Biochemist: The target is the sulfur carrier subunit of molybdopterin synthase, from Amniota: MVPRCQVEILYFAKSAEITGVRSETISVPQEIKALQLWNEIETRHPGLADVRNQVIFAVRQEYVELGDQLLLLHSGDEIAIIPPISGG

The starting design is a 79-residue minibinder: SLKEEARASVRRMASVLAERGEQIVAAAKSASEKELRDFREYKEFMRKILKNAKRQALKYGLDKEFAKDFEYIESLLNQ

In silico complex, binder last:
Amino acid sequence: MVPRCQVEILYFAKSAEITGVRSETISVPQEIKALQLWNEIETRHPGLADVRNQVIFAVRQEYVELGDQLLLLHSGDEIAIIPPISGG
Amino acid sequence: SLKEEARASVRRMASVLAERGEQIVAAAKSASEKELRDFREYKEFMRKILKNAKRQALKYGLDKEFAKDFEYIESLLNQ
Repeated sequence: MVPRCQVEILYFAKSAEITGVRSETISVPQEIKALQLWNEIETRHPGLADVRNQVIFAVRQEYVELGDQLLLLHSGDEIAIIPPISGG
Repeated sequence: SLKEEARASVRRMASVLAERGEQIVAAAKSASEKELRDFREYKEFMRKILKNAKRQALKYGLDKEFAKDFEYIESLLNQ
């Protein structure tokens, strides 16, 4: 059995509009690459593909590069999806 | 070392916070009411990251090293 945990995904601004929720709890493997975690989130909310290359990904209030970085997650961890800031 | 890893982490948090804070300040000049509400939510979350960065800095004796960075970020978030 692959160990899993329940994490809270926080959506801001455009990402909250795309998903229709400000947060949700999902079950994910405790050990997962950042890009793989994003792919699981995008699978649940396909519209997030529109902002994939522009979002900031934060785990436990620390910024994370989207890619091969291995994440060690615990139940109750927060993962923030922060979309681009359009300006000026 | 653990202290060097912490320094790198705090520097990354401060760098991204400053960059995003500067972007919010610039974008707010022409923002709609909806965008301003979104920026407020962003800034609330950014304050949580700043608190985390301050906590890690203090834990590893790095607080004086980053004090000016933290003051600058706070000034951006309070605009």

How does it sit?

Structural biologist: The structures and outcomes here are computed from predicted interfaces, not measured. On binder helix 1, M13 touches target E62, while V16 and L17 meet target Y63. On helix 2, F45 covers the target's strand residues L10, F12, A58, A80 and I82, flanked by binder Y42 and I49.

Biochemist: Is complex formation favoured or disfavoured by L17R?

Structural biologist: Strongly disfavoured, in the prediction. L17 rests against target Y63, and with arginine no reliable pose emerges. A charge probably suits this hydrophobic contact poorly.

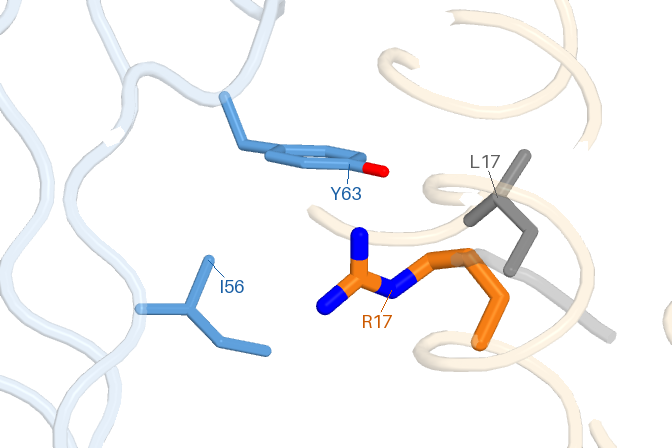
L17R near target I56 and Y63, with the old side chain gray, the new orange and target residues blue. These views use one predicted model apiece and draw its polar contacts as dashes; the text counts only contacts that most of the models share.

Biochemist: In what direction, if any, would Q23E move binding?

Structural biologist: Predicted binding stays put. On helix 1, glutamine grazes target I85; glutamate makes fuller contact, to no evident benefit.

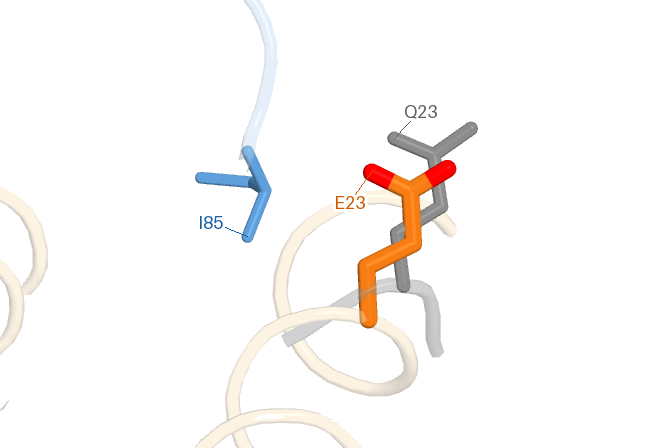
Q23E beside target I85.

Biochemist: Verdict on A27S?

Structural biologist: Neutral, as modelled. This helix 1 alanine skims target I85 through G88, and serine only I85, suggesting a peripheral position.

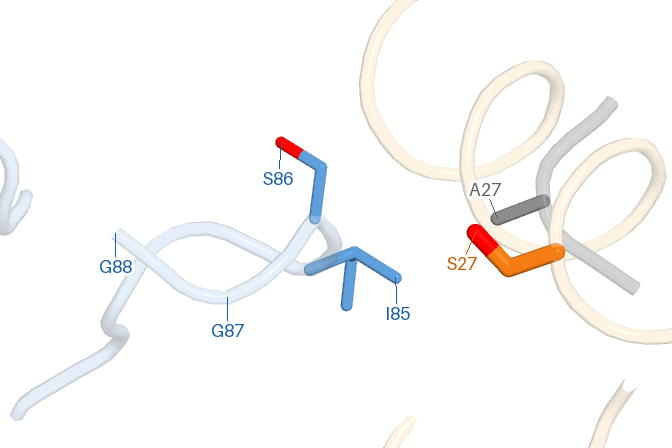
A27S with target I85, S86, G87 and G88.

Biochemist: Which way does affinity move with M13L?

Structural biologist: Upward, by prediction, making this variant the parent sequence. Position 13 shifts from target E62 to Y63, whose ring plausibly suits leucine. Binder R20 and Q23 gain hydrogen bonds to the target backbone, while V16 and L17 leave that ring, so the benefit may not be local.

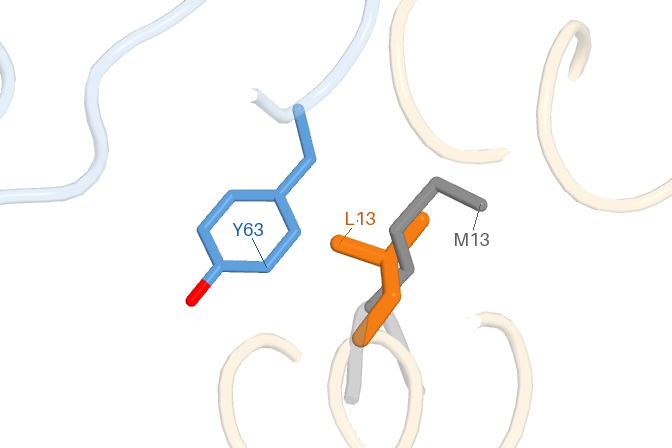
M13L near target Y63, with the old binder laid onto the new pose.

Biochemist: Is binding diminished in the L13S variant?

Structural biologist: No, predicted binding is undiminished. Serine scarcely reaches target Y63, but binder V16 and L17 return to it, perhaps compensating. Leucine stays.

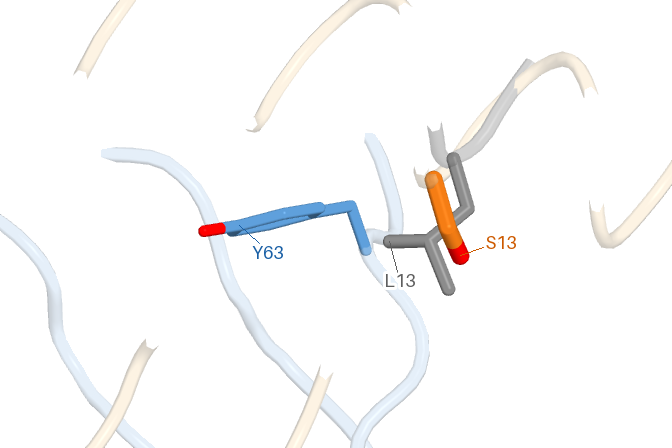
L13S near target Y63, with the old binder overlaid on the new pose.

Biochemist: Does I49L favour or disfavour complex formation?

Structural biologist: It is predicted to disfavour it. Both side chains touch target Q61, but binder Y42 loses target F12 and binder F45 loses target L10. Leucine's different shape may disturb this neighbouring packing.

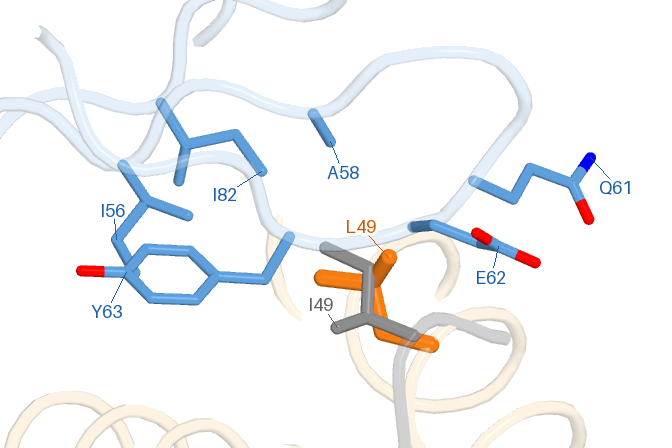
I49L among target I56, A58, Q61, E62, Y63 and I82.

Biochemist: Where, if anywhere, would R12D move binding?

Structural biologist: Nowhere, as computed. Helix 1 trades a salt bridge with target E65 for a nearby like charge, so that bridge seems dispensable.

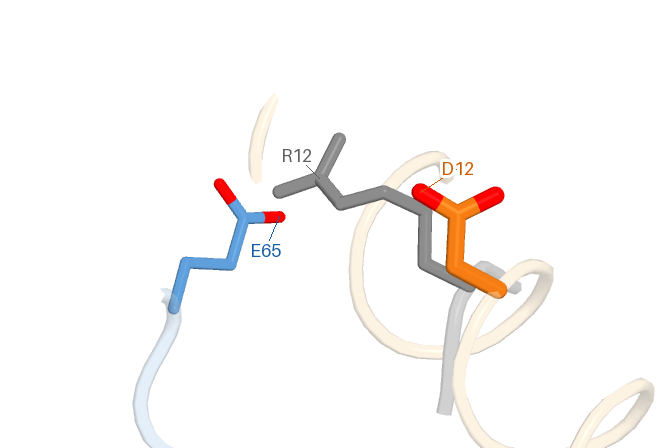
R12D opposite target E65.

Biochemist: Your verdict on L13N?

Structural biologist: Beneficial in the model, and N13 enters the parent sequence. Asparagine keeps leucine's contact with target Y63, and its amide can explain an added hydrogen bond to that residue's backbone. Binder V16 and L17 also regain the tyrosine, and binder K34 recovers a salt bridge with target E17. All may contribute.

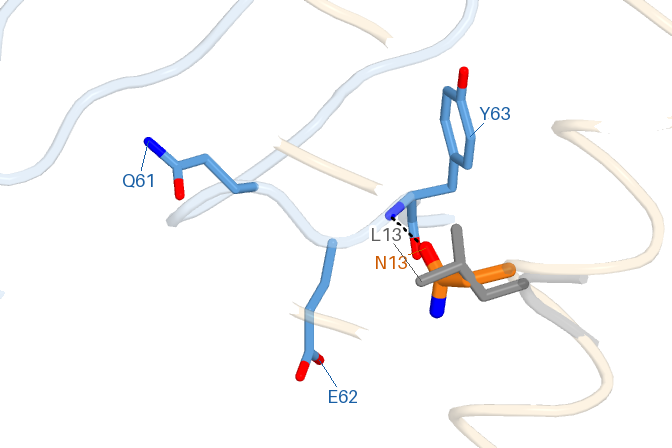
L13N with target Q61, E62 and Y63, the old binder superimposed on the new pose.

Biochemist: Does Q56K diminish binding?

Structural biologist: No, expected binding is about the same. On helix 2, glutamine hardly reaches target E62; lysine forms a salt bridge with it, perhaps worth little in competition with water.

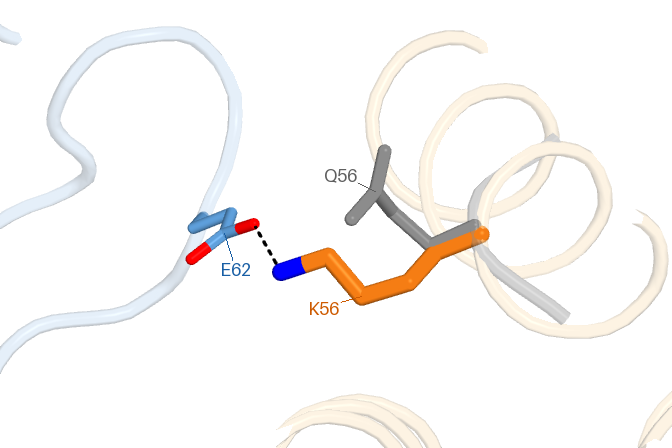
Q56K beside target E62.

Biochemist: Is the complex favoured or disfavoured by I49V?

Structural biologist: Neither, the prediction says. Valine, beta-branched like isoleucine, preserves the contacts with target Q61 and Y63.

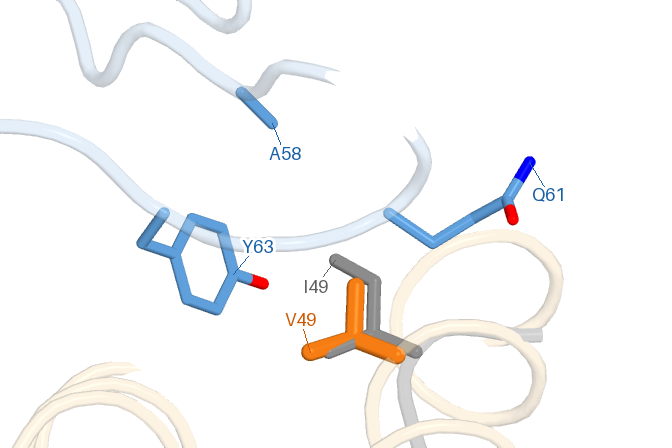
I49V with target A58, Q61 and Y63.

Biochemist: Which way, if any, would N13Y shift binding?

Structural biologist: Downward, as predicted. Tyrosine retains both the packing and the backbone hydrogen bond with target Y63, but binder L17, K34 and D38 lose contacts. Its bulk may shift how the helices sit.

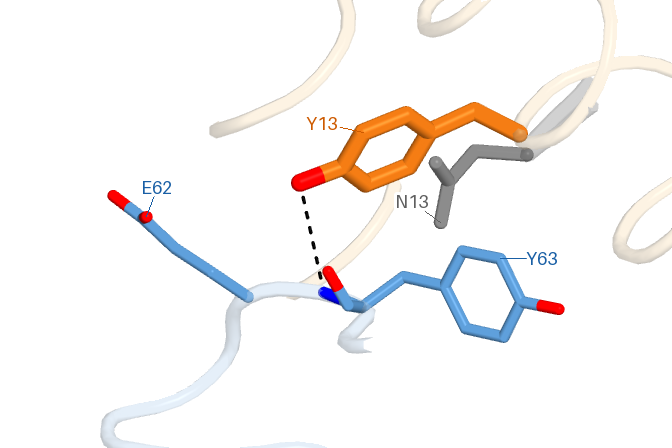
N13Y near target E62 and Y63, with the old binder laid onto the new pose.

Biochemist: What is the verdict on N52Y?

Structural biologist: Neutral, computationally. This helix 2 asparagine hydrogen-bonds to the backbone of target Q61. Tyrosine instead lies against target Q61 and E62 and hydrogen-bonds to the latter, apparently an even trade.

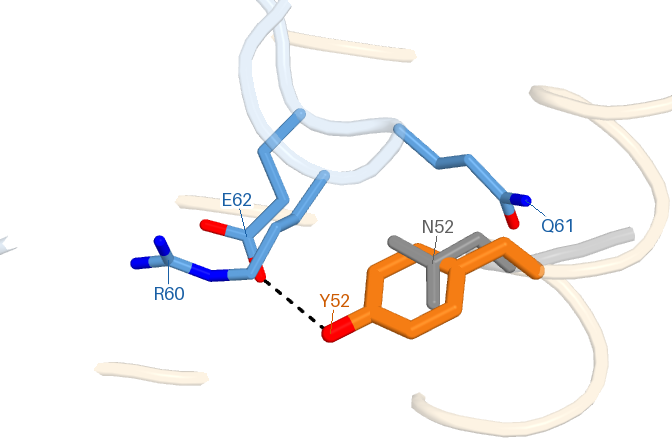
N52Y beside target R60, Q61 and E62.

Biochemist: Where does affinity go with E41D?

Structural biologist: Modelled affinity stays put. The shorter acid on helix 2 keeps the salt bridge with target R22 and adds a contact with target F12.

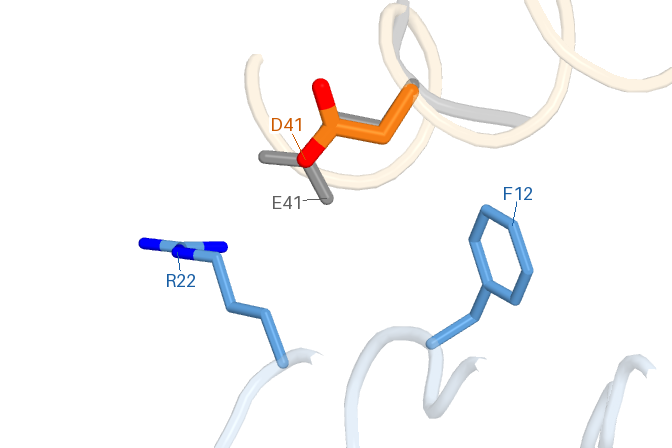
E41D with target F12 and R22.

Biochemist: Is binding diminished with N13V?

Structural biologist: Yes, predicted binding is diminished. Valine still touches target Y63, but its side chain cannot hydrogen-bond. Binder L17, F45 and I49 also lose contacts, so the missing bond may be only part of the cost.

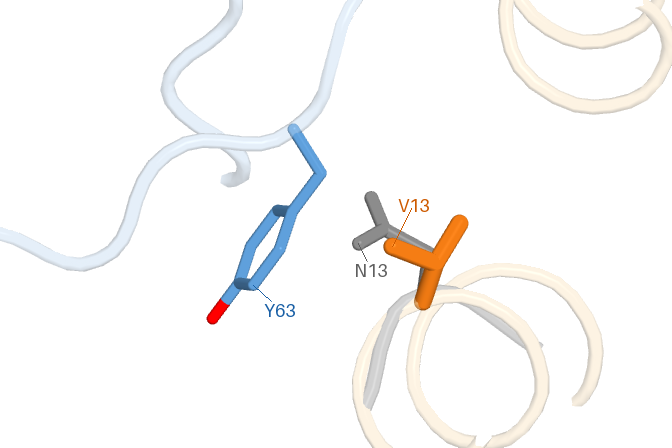
N13V near target Y63, with the old binder overlaid on the new pose.

Biochemist: Is complex formation favoured or disfavoured by D38S?

Structural biologist: Heavily disfavoured in the model. On helix 2, aspartate sits against target loop residue A13, which serine only brushes. That packing may outweigh relief from the like charge of target E17, though the contacts hardly explain so large a drop.

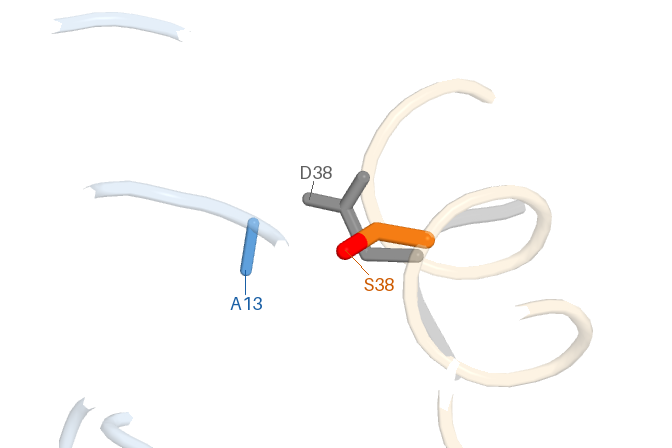
D38S beside target A13.

Biochemist: In what direction, if any, would I49M take binding?

Structural biologist: None, by prediction. Methionine keeps target Q61 and Y63 and reaches target A58, but binder F45 loses that same alanine. Gains and losses seem to cancel.

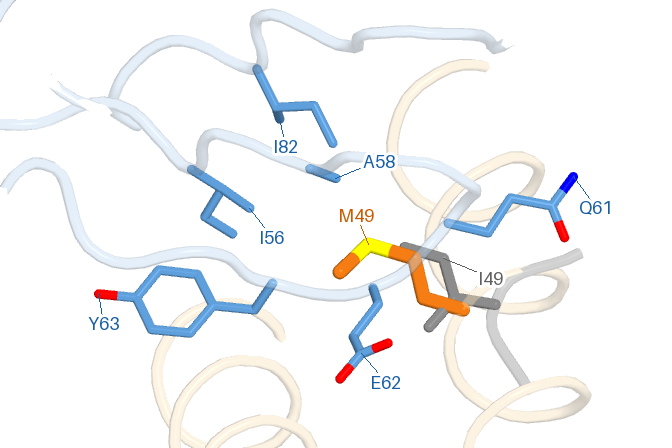
I49M among target I56, A58, Q61, E62, Y63 and I82.

Biochemist: Verdict on N52S?

Structural biologist: Detrimental, as computed. Serine is probably too short for the hydrogen bond to target Q61's backbone and, unlike tyrosine, offers nothing in exchange.

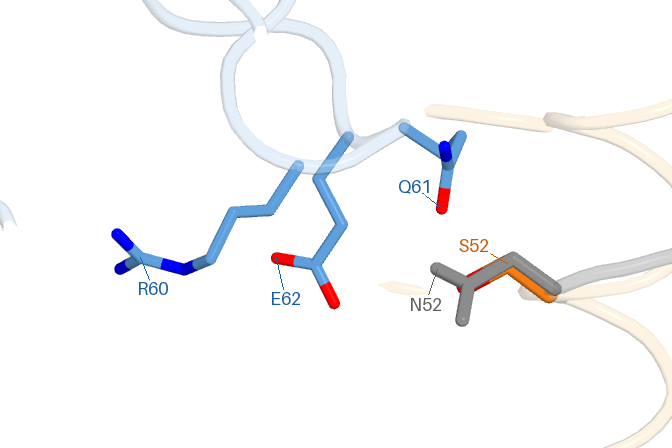
N52S with target R60, Q61 and E62.

Biochemist: Which direction does affinity move with Y42E?

Structural biologist: Sharply upward in the prediction, so this variant becomes the parent sequence. Tyrosine touches target F12, A13, I82, P83 and I85 and hydrogen-bonds to the proline's backbone. Glutamate keeps only target I82, and binder Q23 and I24 lose target I85. These contacts do not explain the gain.

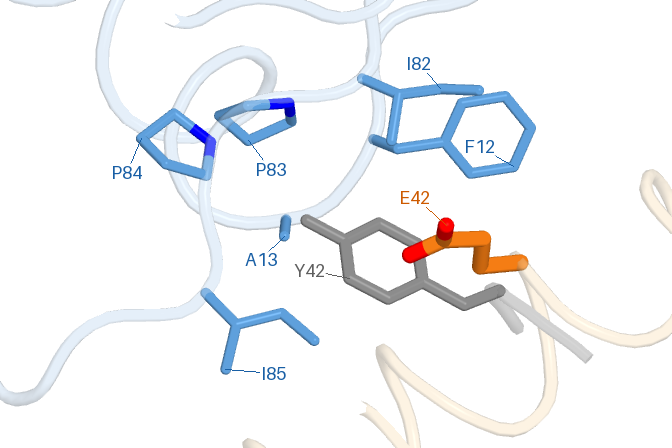
Y42E among target F12, A13, I82, P83, P84 and I85.

Biochemist: Which design is best overall?

Structural biologist: The one carrying M13N and Y42E, predicted to bind far better than the start, with a confidently modelled interface: SLKEEARASVRRNASVLAERGEQIVAAAKSASEKELRDFREEKEFMRKILKNAKRQALKYGLDKEFAKDFEYIESLLNQ

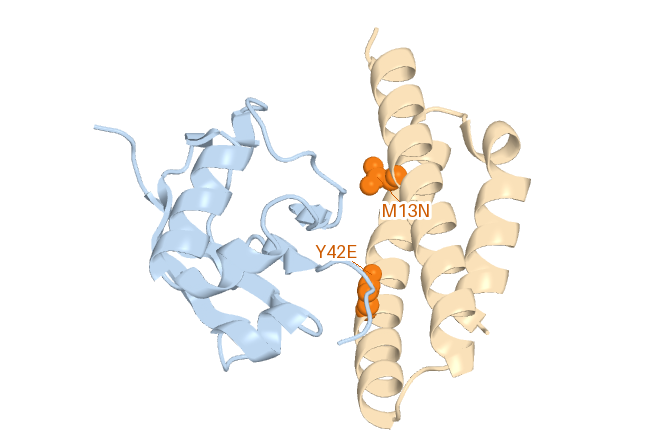
The final complex, target pale blue and binder pale orange, with side chains that differ from the start as orange spheres.

Biochemist: What does this target want from a binder?

Structural biologist: The predictions favour hydrophobic packing bordered by hydrogen bonds to the target backbone. Binder F45 covers the nonpolar strand surface, although no variant tests it, and binder V16, L17 and I49 gather around target Y63. Position 49 accepts isoleucine, valine or methionine, but does worse with leucine.

At binder position 13 they favour asparagine, compact and able to hydrogen-bond, over leucine, valine or tyrosine. Position 52 suits asparagine or tyrosine, both long enough to engage target Q61. Aspartate is preferred at 38 and glutamate at 42, while either acid at 41 pairs with target R22.

Salt bridges from binder positions 12 and 56 make little predicted difference. The edits to avoid most are arginine at 17 and serine at 38, with serine at 52 a smaller liability.